Q: How can a small protein grip a surface made mostly of nonpolar helix faces and a strand edge, with charged side chains scattered around them? That is the problem posed by this site on an SDR family NAD(P)-dependent oxidoreductase from Amycolatopsis.

Target sequence: MIRAFAPALGSNGGGAILNVLSNLSWLSYDENNAYAVAKSAEWSLTNGVRLELAGQGTLVSGVVFGPTATETMRTHASDAVMNDPVDIVRTALDGIEAGTTEIIADRFGAEAKAALSGPPRGFVLETVPRG

Starting 93-residue minibinder: SEEEEEEEEIARLFAELRPRKVRLRSGEEVEAAFNFSKRRFGGGFVLFMAALEVTSPKGRRRIIIINLFAAEDDDEDFFRMLILAFVEMLLKQ

Folding the sequences together gives this model.
Amino acid sequence: MIRAFAPALGSNGGGAILNVLSNLSWLSYDENNAYAVAKSAEWSLTNGVRLELAGQGTLVSGVVFGPTATETMRTHASDAVMNDPVDIVRTALDGIEAGTTEIIADRFGAEAKAALSGPPRGFVLETVPRG
Amino acid sequence: SEEEEEEEEIARLFAELRPRKVRLRSGEEVEAAFNFSKRRFGGGFVLFMAALEVTSPKGRRRIIIINLFAAEDDDEDFFRMLILAFVEMLLKQ
């Protein structure tokens, strides 16, 4: 997939690839396995493609963030803990301009990344009771 | 082949990149050069892709490819909203 962009992006003076990741690239919990698998895989792929495309001047970045408000979610009473999409976009574009390869755009992403260096209780979480 | 199909889809994404009217989150209609693509994989995974064209003041064309890999269609509405936010931010430059 991403490797196929290489000829076109190289021809355009070294464009950029931005992969939209999640704090769930670095966390697991018992009710979101498929999504966490997708995001963990996307993070790994981002790192690998970065190596593959390093020689052509294409920036390959990932942007990591947690809960972000959508039109549907903005109708809920509790928007205080969610990112504004505009802030995420601004941070991502600033990171691309700066050449930042891993753009951690909120506290949720930063906390999840930091937890990886510790014991699994910090990134394998029980968020739904089971009998 | 899966690689050939991916290369064809990506080539189409670039070749069809053209200005079109879009409605921003503000309700404003603008013209922006971007395309969307959606590809389903086995196991219920989906890749959303967008290509956005940014032209520098000197006229140099630059393309940003934005990808989102997800389970099922969980993030389709979110991805579309995020792409429009990218478009809005880029137009203000």

A: The starting binder pairs its fourth strand with target A16, L18 and V20, and lays a helix on either side. Every structure and binding effect here is computed, not measured. Each design adds binder mutations to the reference, the best design so far, and they carry forward only if it improves.

Q: Does the design with F14W, M49L and F69L show enhanced predicted affinity over the starting reference?

A: No, diminished. Position 14 in the first helix and position 49 in the third strand both lose target F5. On the fourth strand, L69 still touches target E42 but gives up A38 and the backbone hydrogen bonds to K39 and E42. Thinner nonpolar coverage may be responsible, though no mutation is isolated.

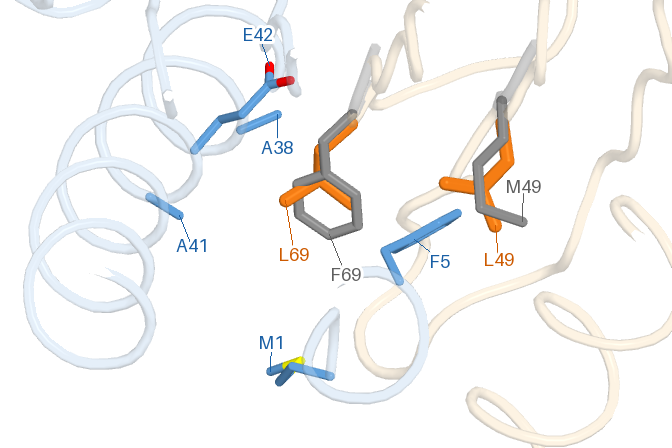
F69L and M49L near target F5, A38 and E42, with old side chains gray, new ones orange and target residues blue. Only one of the repeated predictions is pictured each time, with dashes for its possible hydrogen bonds; the text follows the consensus of the predictions, so the two can differ.

Q: Is E6D with R61L predicted to lose or gain affinity?

A: Neither. In the first helix, the shorter aspartate drops the hydrogen bond to the backbone of target M1, so that bond appears dispensable. Strand position 61 only grazes target N12 with either side chain.

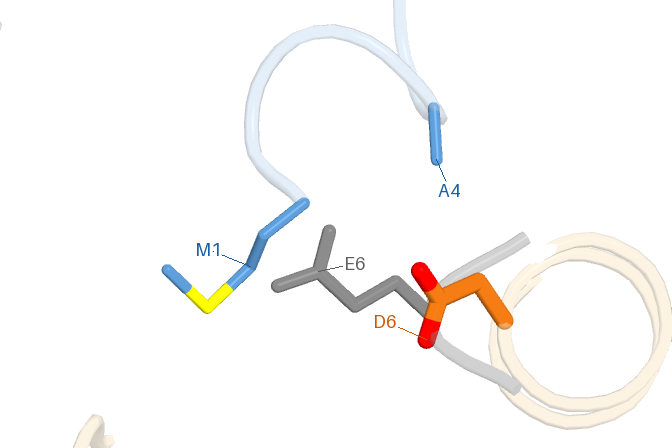
E6D beside target M1 and A4.

Q: Do I10S, L68M and F69Y compromise recognition of the target?

A: No, predicted recognition is about the same. S10 in the first helix keeps target F5 but loses A4, and M68 on the fourth strand still meets target V20. Y69 trades target A38 for L45 while preserving its backbone hydrogen bonds.

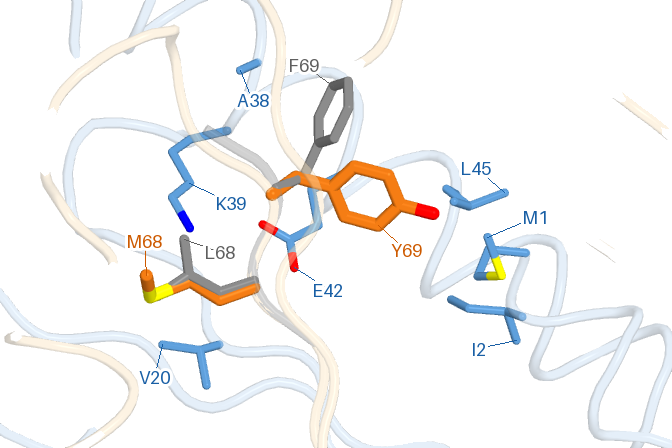
F69Y and L68M near target V20, E42 and L45.

Q: True or false: R61P with L68V would cost the binder some binding.

A: True, a loss is predicted. P61 leaves target N12, while V68 still rests on target V20, so the contacts explain little. Proline may distort the strand, or valine may fill leucine's space less well.

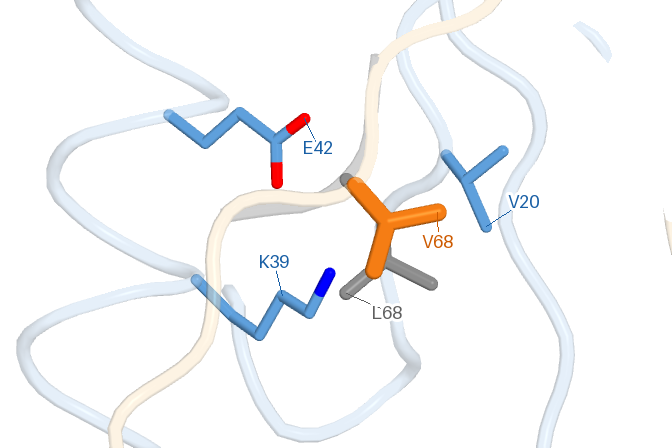
L68V with target V20, K39 and E42.

Q: Is the design with A71S and L82G a stronger binder?

A: No, it is predicted to be far weaker. Loop residue 71 loses target A34 and Y35. In the second helix, L82 lies against target V20 and V89, whereas glycine merely brushes V89. Removing that side chain probably leaves a cavity and loosens the helix, though the serine may contribute.

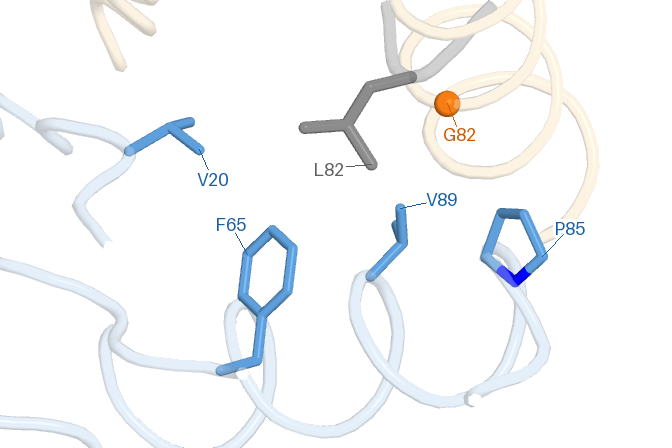
L82G among target V20, F65, P85 and V89.

Q: Do E3Y and I10E enhance predicted affinity?

A: No, it is comparable. Position 3 in the first helix hardly reaches target R3 either way. E10 gives up target A4 and F5, but binder L47 picks up both, which may compensate.

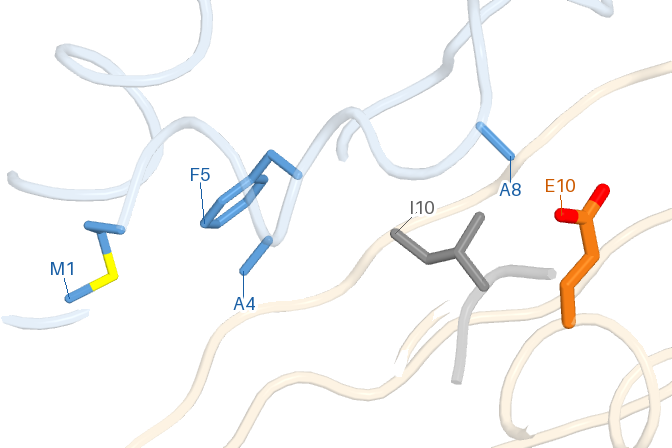
I10E near target A4, F5 and A8.

Q: Does the design with E7L and Q93R lose or gain affinity?

A: It gains predicted affinity and becomes the reference. In the first helix, E7 touches target A4, whereas leucine reaches the nonpolar M1, F5 and L53. At the binder's C-terminus, glutamine barely meets target L93, whereas arginine lies along it and forms salt bridges with target D94 and E97. Both changes suit their surroundings, and either could account for the gain.

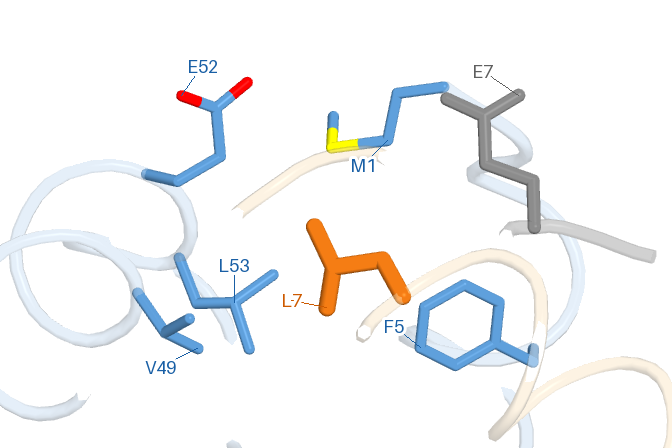
E7L near target M1, F5 and L53, with the old binder laid onto the new pose.

Q: Do E3H, I66V and L68V compromise recognition?

A: Yes, in the prediction. In this reference E3 rests on target L45, G48 and V49; histidine keeps V49 and hydrogen-bonds to target E52. Strand position 66 stays marginal and V68 keeps target V20, but binder D75 loses target Y35. L68V again accompanies a loss, which makes it a suspect.

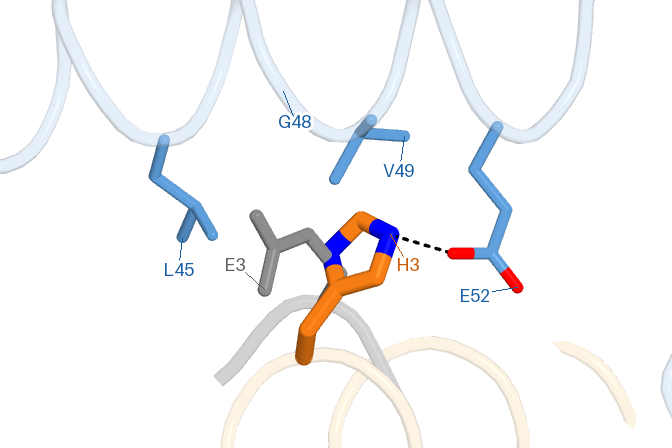
H3 from the E3H mutation beside target L45, G48, V49 and E52.

Q: True or false: E3K, F69H and R93H would cost some binding.

A: True, and the predicted loss is large. The pose shifts, K3 has no stable contact, and H69 loses target A38 while hydrogen-bonding to E42. H93 forfeits the salt bridges to target D94 and E97. That fits a useful role for arginine, although the shift blurs the cause.

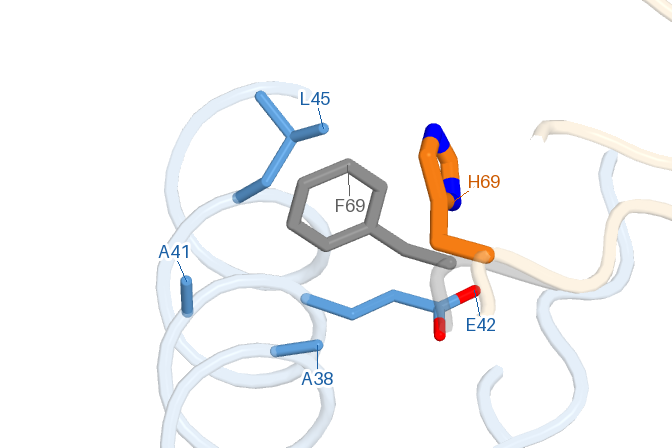
F69H near target A38, A41 and E42.

Q: Is the design with E3R, I63T and I66V a stronger binder?

A: No, it is expected to bind about as well. R3 exchanges its packing for a salt bridge with target E52. On the fourth strand, T63 retains target L9 and the backbone pairing with A16, while V66 remains peripheral.

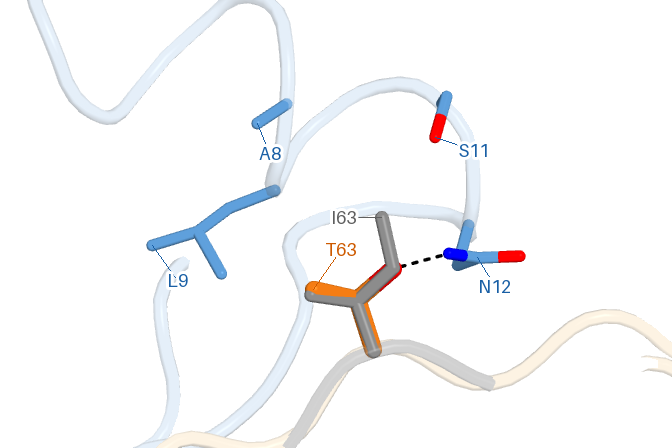
I63T beside target A8, L9 and N12.

Q: Do F45M and L68I enhance predicted affinity?

A: No, it is diminished. On the third strand, F45 covers target V37 and A38, but methionine keeps only A38. I68 still meets target V20, yet binder residues 69 and 75 lose hydrogen bonds to target E42 and Y35. The missing ring may matter, as may branching next to the backbone at 68, which isoleucine shares with valine.

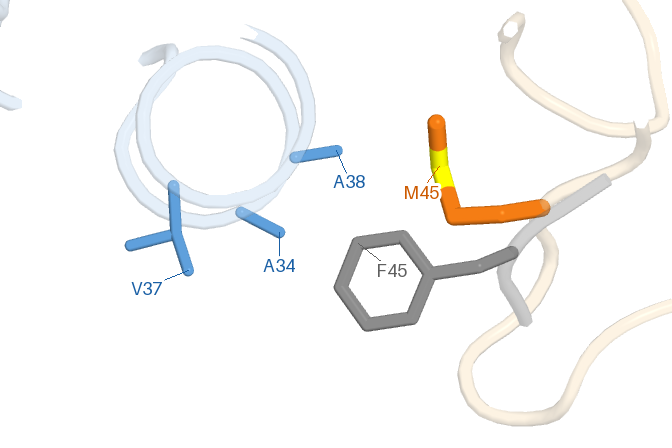
F45M facing target A34, V37 and A38.

Q: Does the design with E6Y, N67G and F69L lose or gain affinity?

A: It gains predicted affinity and is the new reference. E6 touches target L45, whereas tyrosine spans L45, V49 and N19 and hydrogen-bonds to N19. G67 on the fourth strand surrenders its own bond to that asparagine but stays paired with target L18 and V20, plausibly making room for the ring. L69 keeps its backbone bonds and swaps target A38 for A41. F69L also appears in an earlier weaker design, so its effect may depend on its neighbors.

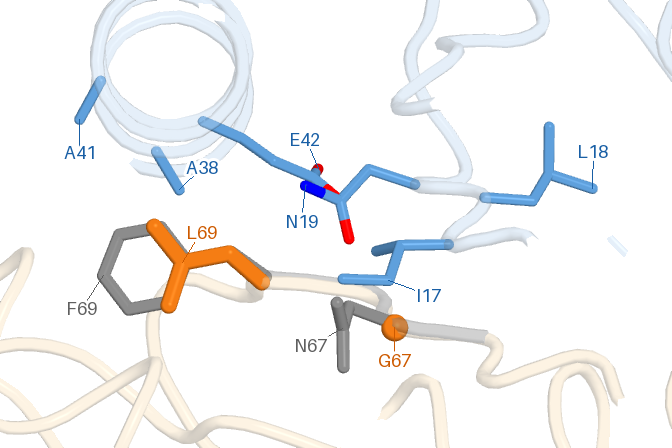
F69L and N67G near target L18, N19, A41 and E42.

Q: Do R61E, I63T and A85L compromise recognition?

A: No, predicted recognition is essentially unaffected. E61 leaves target N12, and T63 again preserves isoleucine's contacts. L85 in the second helix reaches target P85, V86 and V89, which alanine scarcely does, but binder M89 loses target L93, perhaps offsetting that.

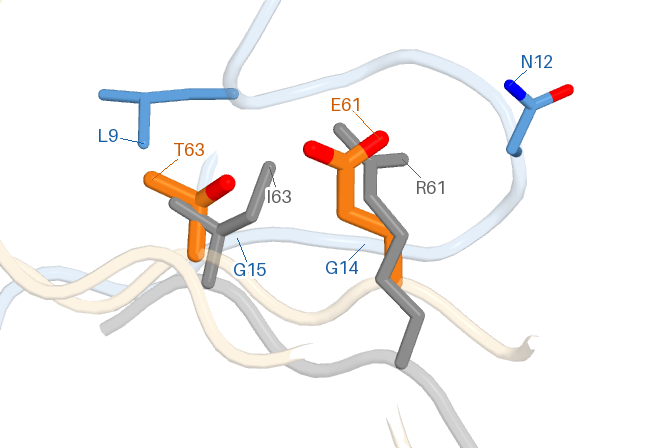
I63T and R61E near target L9, N12 and G14.

Q: True or false: E3I, I65V and I66V would cost some binding.

A: False; binding is predicted to hold. I3 replaces a like-charge encounter with target E52 by packing against it. On the fourth strand, V65 keeps target I17 and the backbone bonds to A16 and L18, and position 66 still contributes little contact.

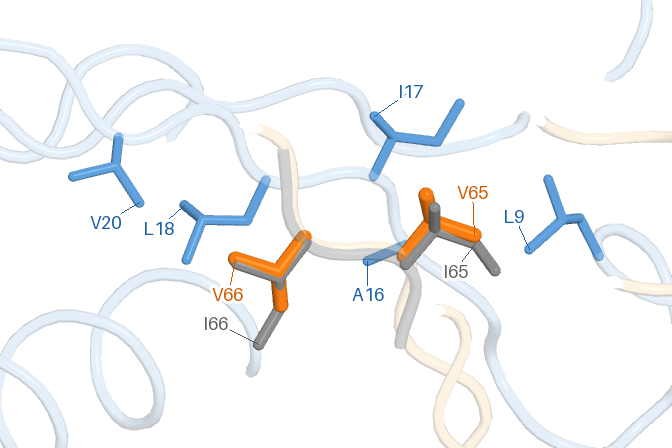
I65V and I66V along target A16, I17, L18 and V20.

Q: Is the design with E4Y, I63V and F86N a stronger binder?

A: No, it is predicted to be far weaker, with no reliable pose from which to read new contacts. In the reference, E4 in the first helix has no lasting target contact, and position 63 tolerates threonine, which is shaped like valine. Suspicion therefore falls on the second helix, where a small polar residue replaces a ring nestled among target L18, V89, A92 and L93.

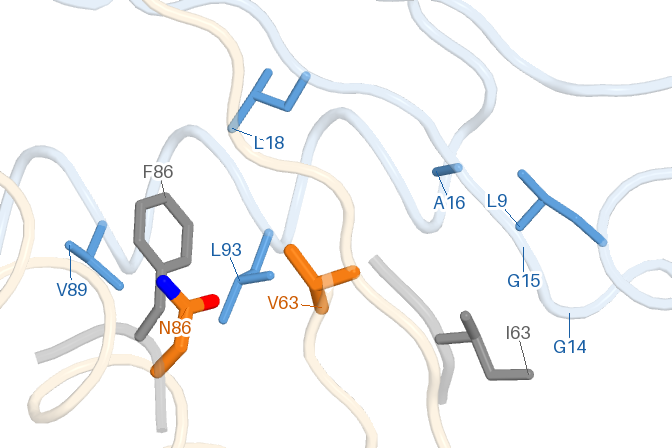
F86N and I63V near target L9, L18, V89 and L93, with the variant laid onto the earlier design's pose.

Q: Do F14L and I65V enhance predicted affinity?

A: No, it is comparable. L14 trades target A8 for F5 and L9, staying on the same nonpolar helix face. V65 loses target I17 here but keeps its backbone pairing, which may be what counts most.

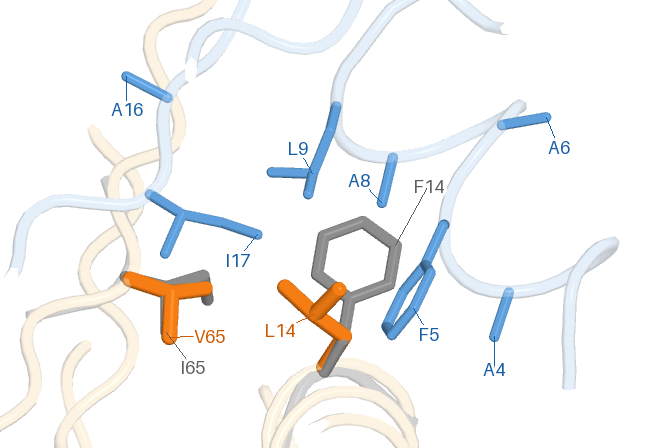
I65V and F14L near target F5, A8, L9 and I17.

Q: Does the design with F45I and I64P lose or gain affinity?

A: It loses a great deal in the prediction, and no trustworthy pose emerges. F45I removes the ring covering target V37, A38 and A41. I64 only skims the target, but it sits between residues that pair with target A16 and L18. Proline lacks a backbone NH and could disrupt that strand, though both mutations may contribute.

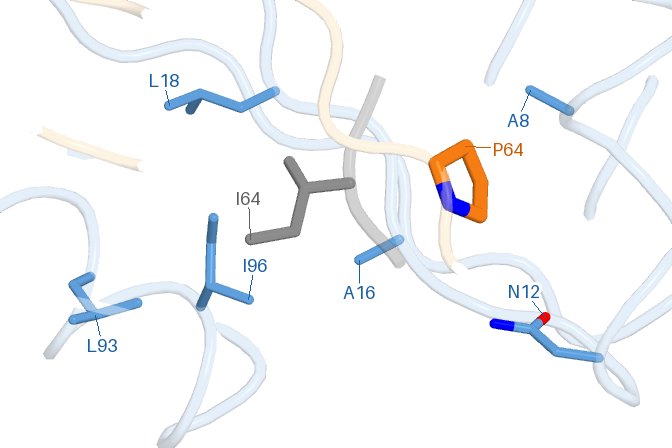
I64P near target A16, L18, L93 and I96.

Q: Do E3R, A11P and I66M compromise recognition?

A: No, predicted recognition is about unchanged. R3 turns the like-charge approach to target E52 into a salt bridge, P11 in the first helix keeps target F5, and M66 stays marginal. Binder I10 and F14 lose target I17 and A8, possibly cancelling any benefit.

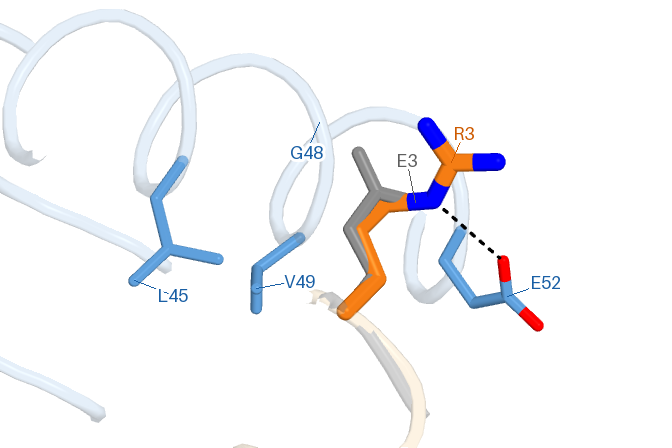
E3R with target G48, V49 and E52.

Q: Which design is best overall?

A: The one carrying E6Y, E7L, N67G, F69L and Q93R. It is predicted to bind far better than the start, with a confidently modelled interface.

Its sequence: SEEEEYLEEIARLFAELRPRKVRLRSGEEVEAAFNFSKRRFGGGFVLFMAALEVTSPKGRRRIIIIGLLAAEDDDEDFFRMLILAFVEMLLKR

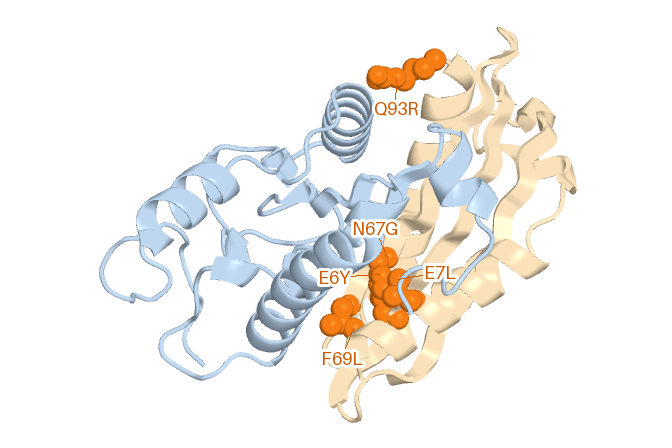
The final complex, with the target pale blue, the binder pale orange and side chains that differ from the start as orange spheres.

Q: What does this target want from a binder?

A: The predictions favor an intact strand, with binder positions 63, 65 and 67 paired to target A16, L18 and V20, and nonpolar side chains on both flanks. On one flank, they favor tyrosine at 6 with glycine at 67 around target N19, leucine at 7 against target L53, leucine at 69 by target A41, and phenylalanine at 45 over target V37 and A38. On the other, they favor leucine at 68 and 82 against target V20, phenylalanine at 86 in the hydrophobic patch by target V89, and arginine at 93 beside target D94 and E97.

Binder positions 3, 10 and 66 look permissive, and 63 and 65 accept smaller branched residues. The predictions disfavor proline in the pairing strand, valine or isoleucine at 68, loss of the ring at 45, and small or polar replacements at 82 and 86. Because mutations come in groups, each single-position preference remains an inference.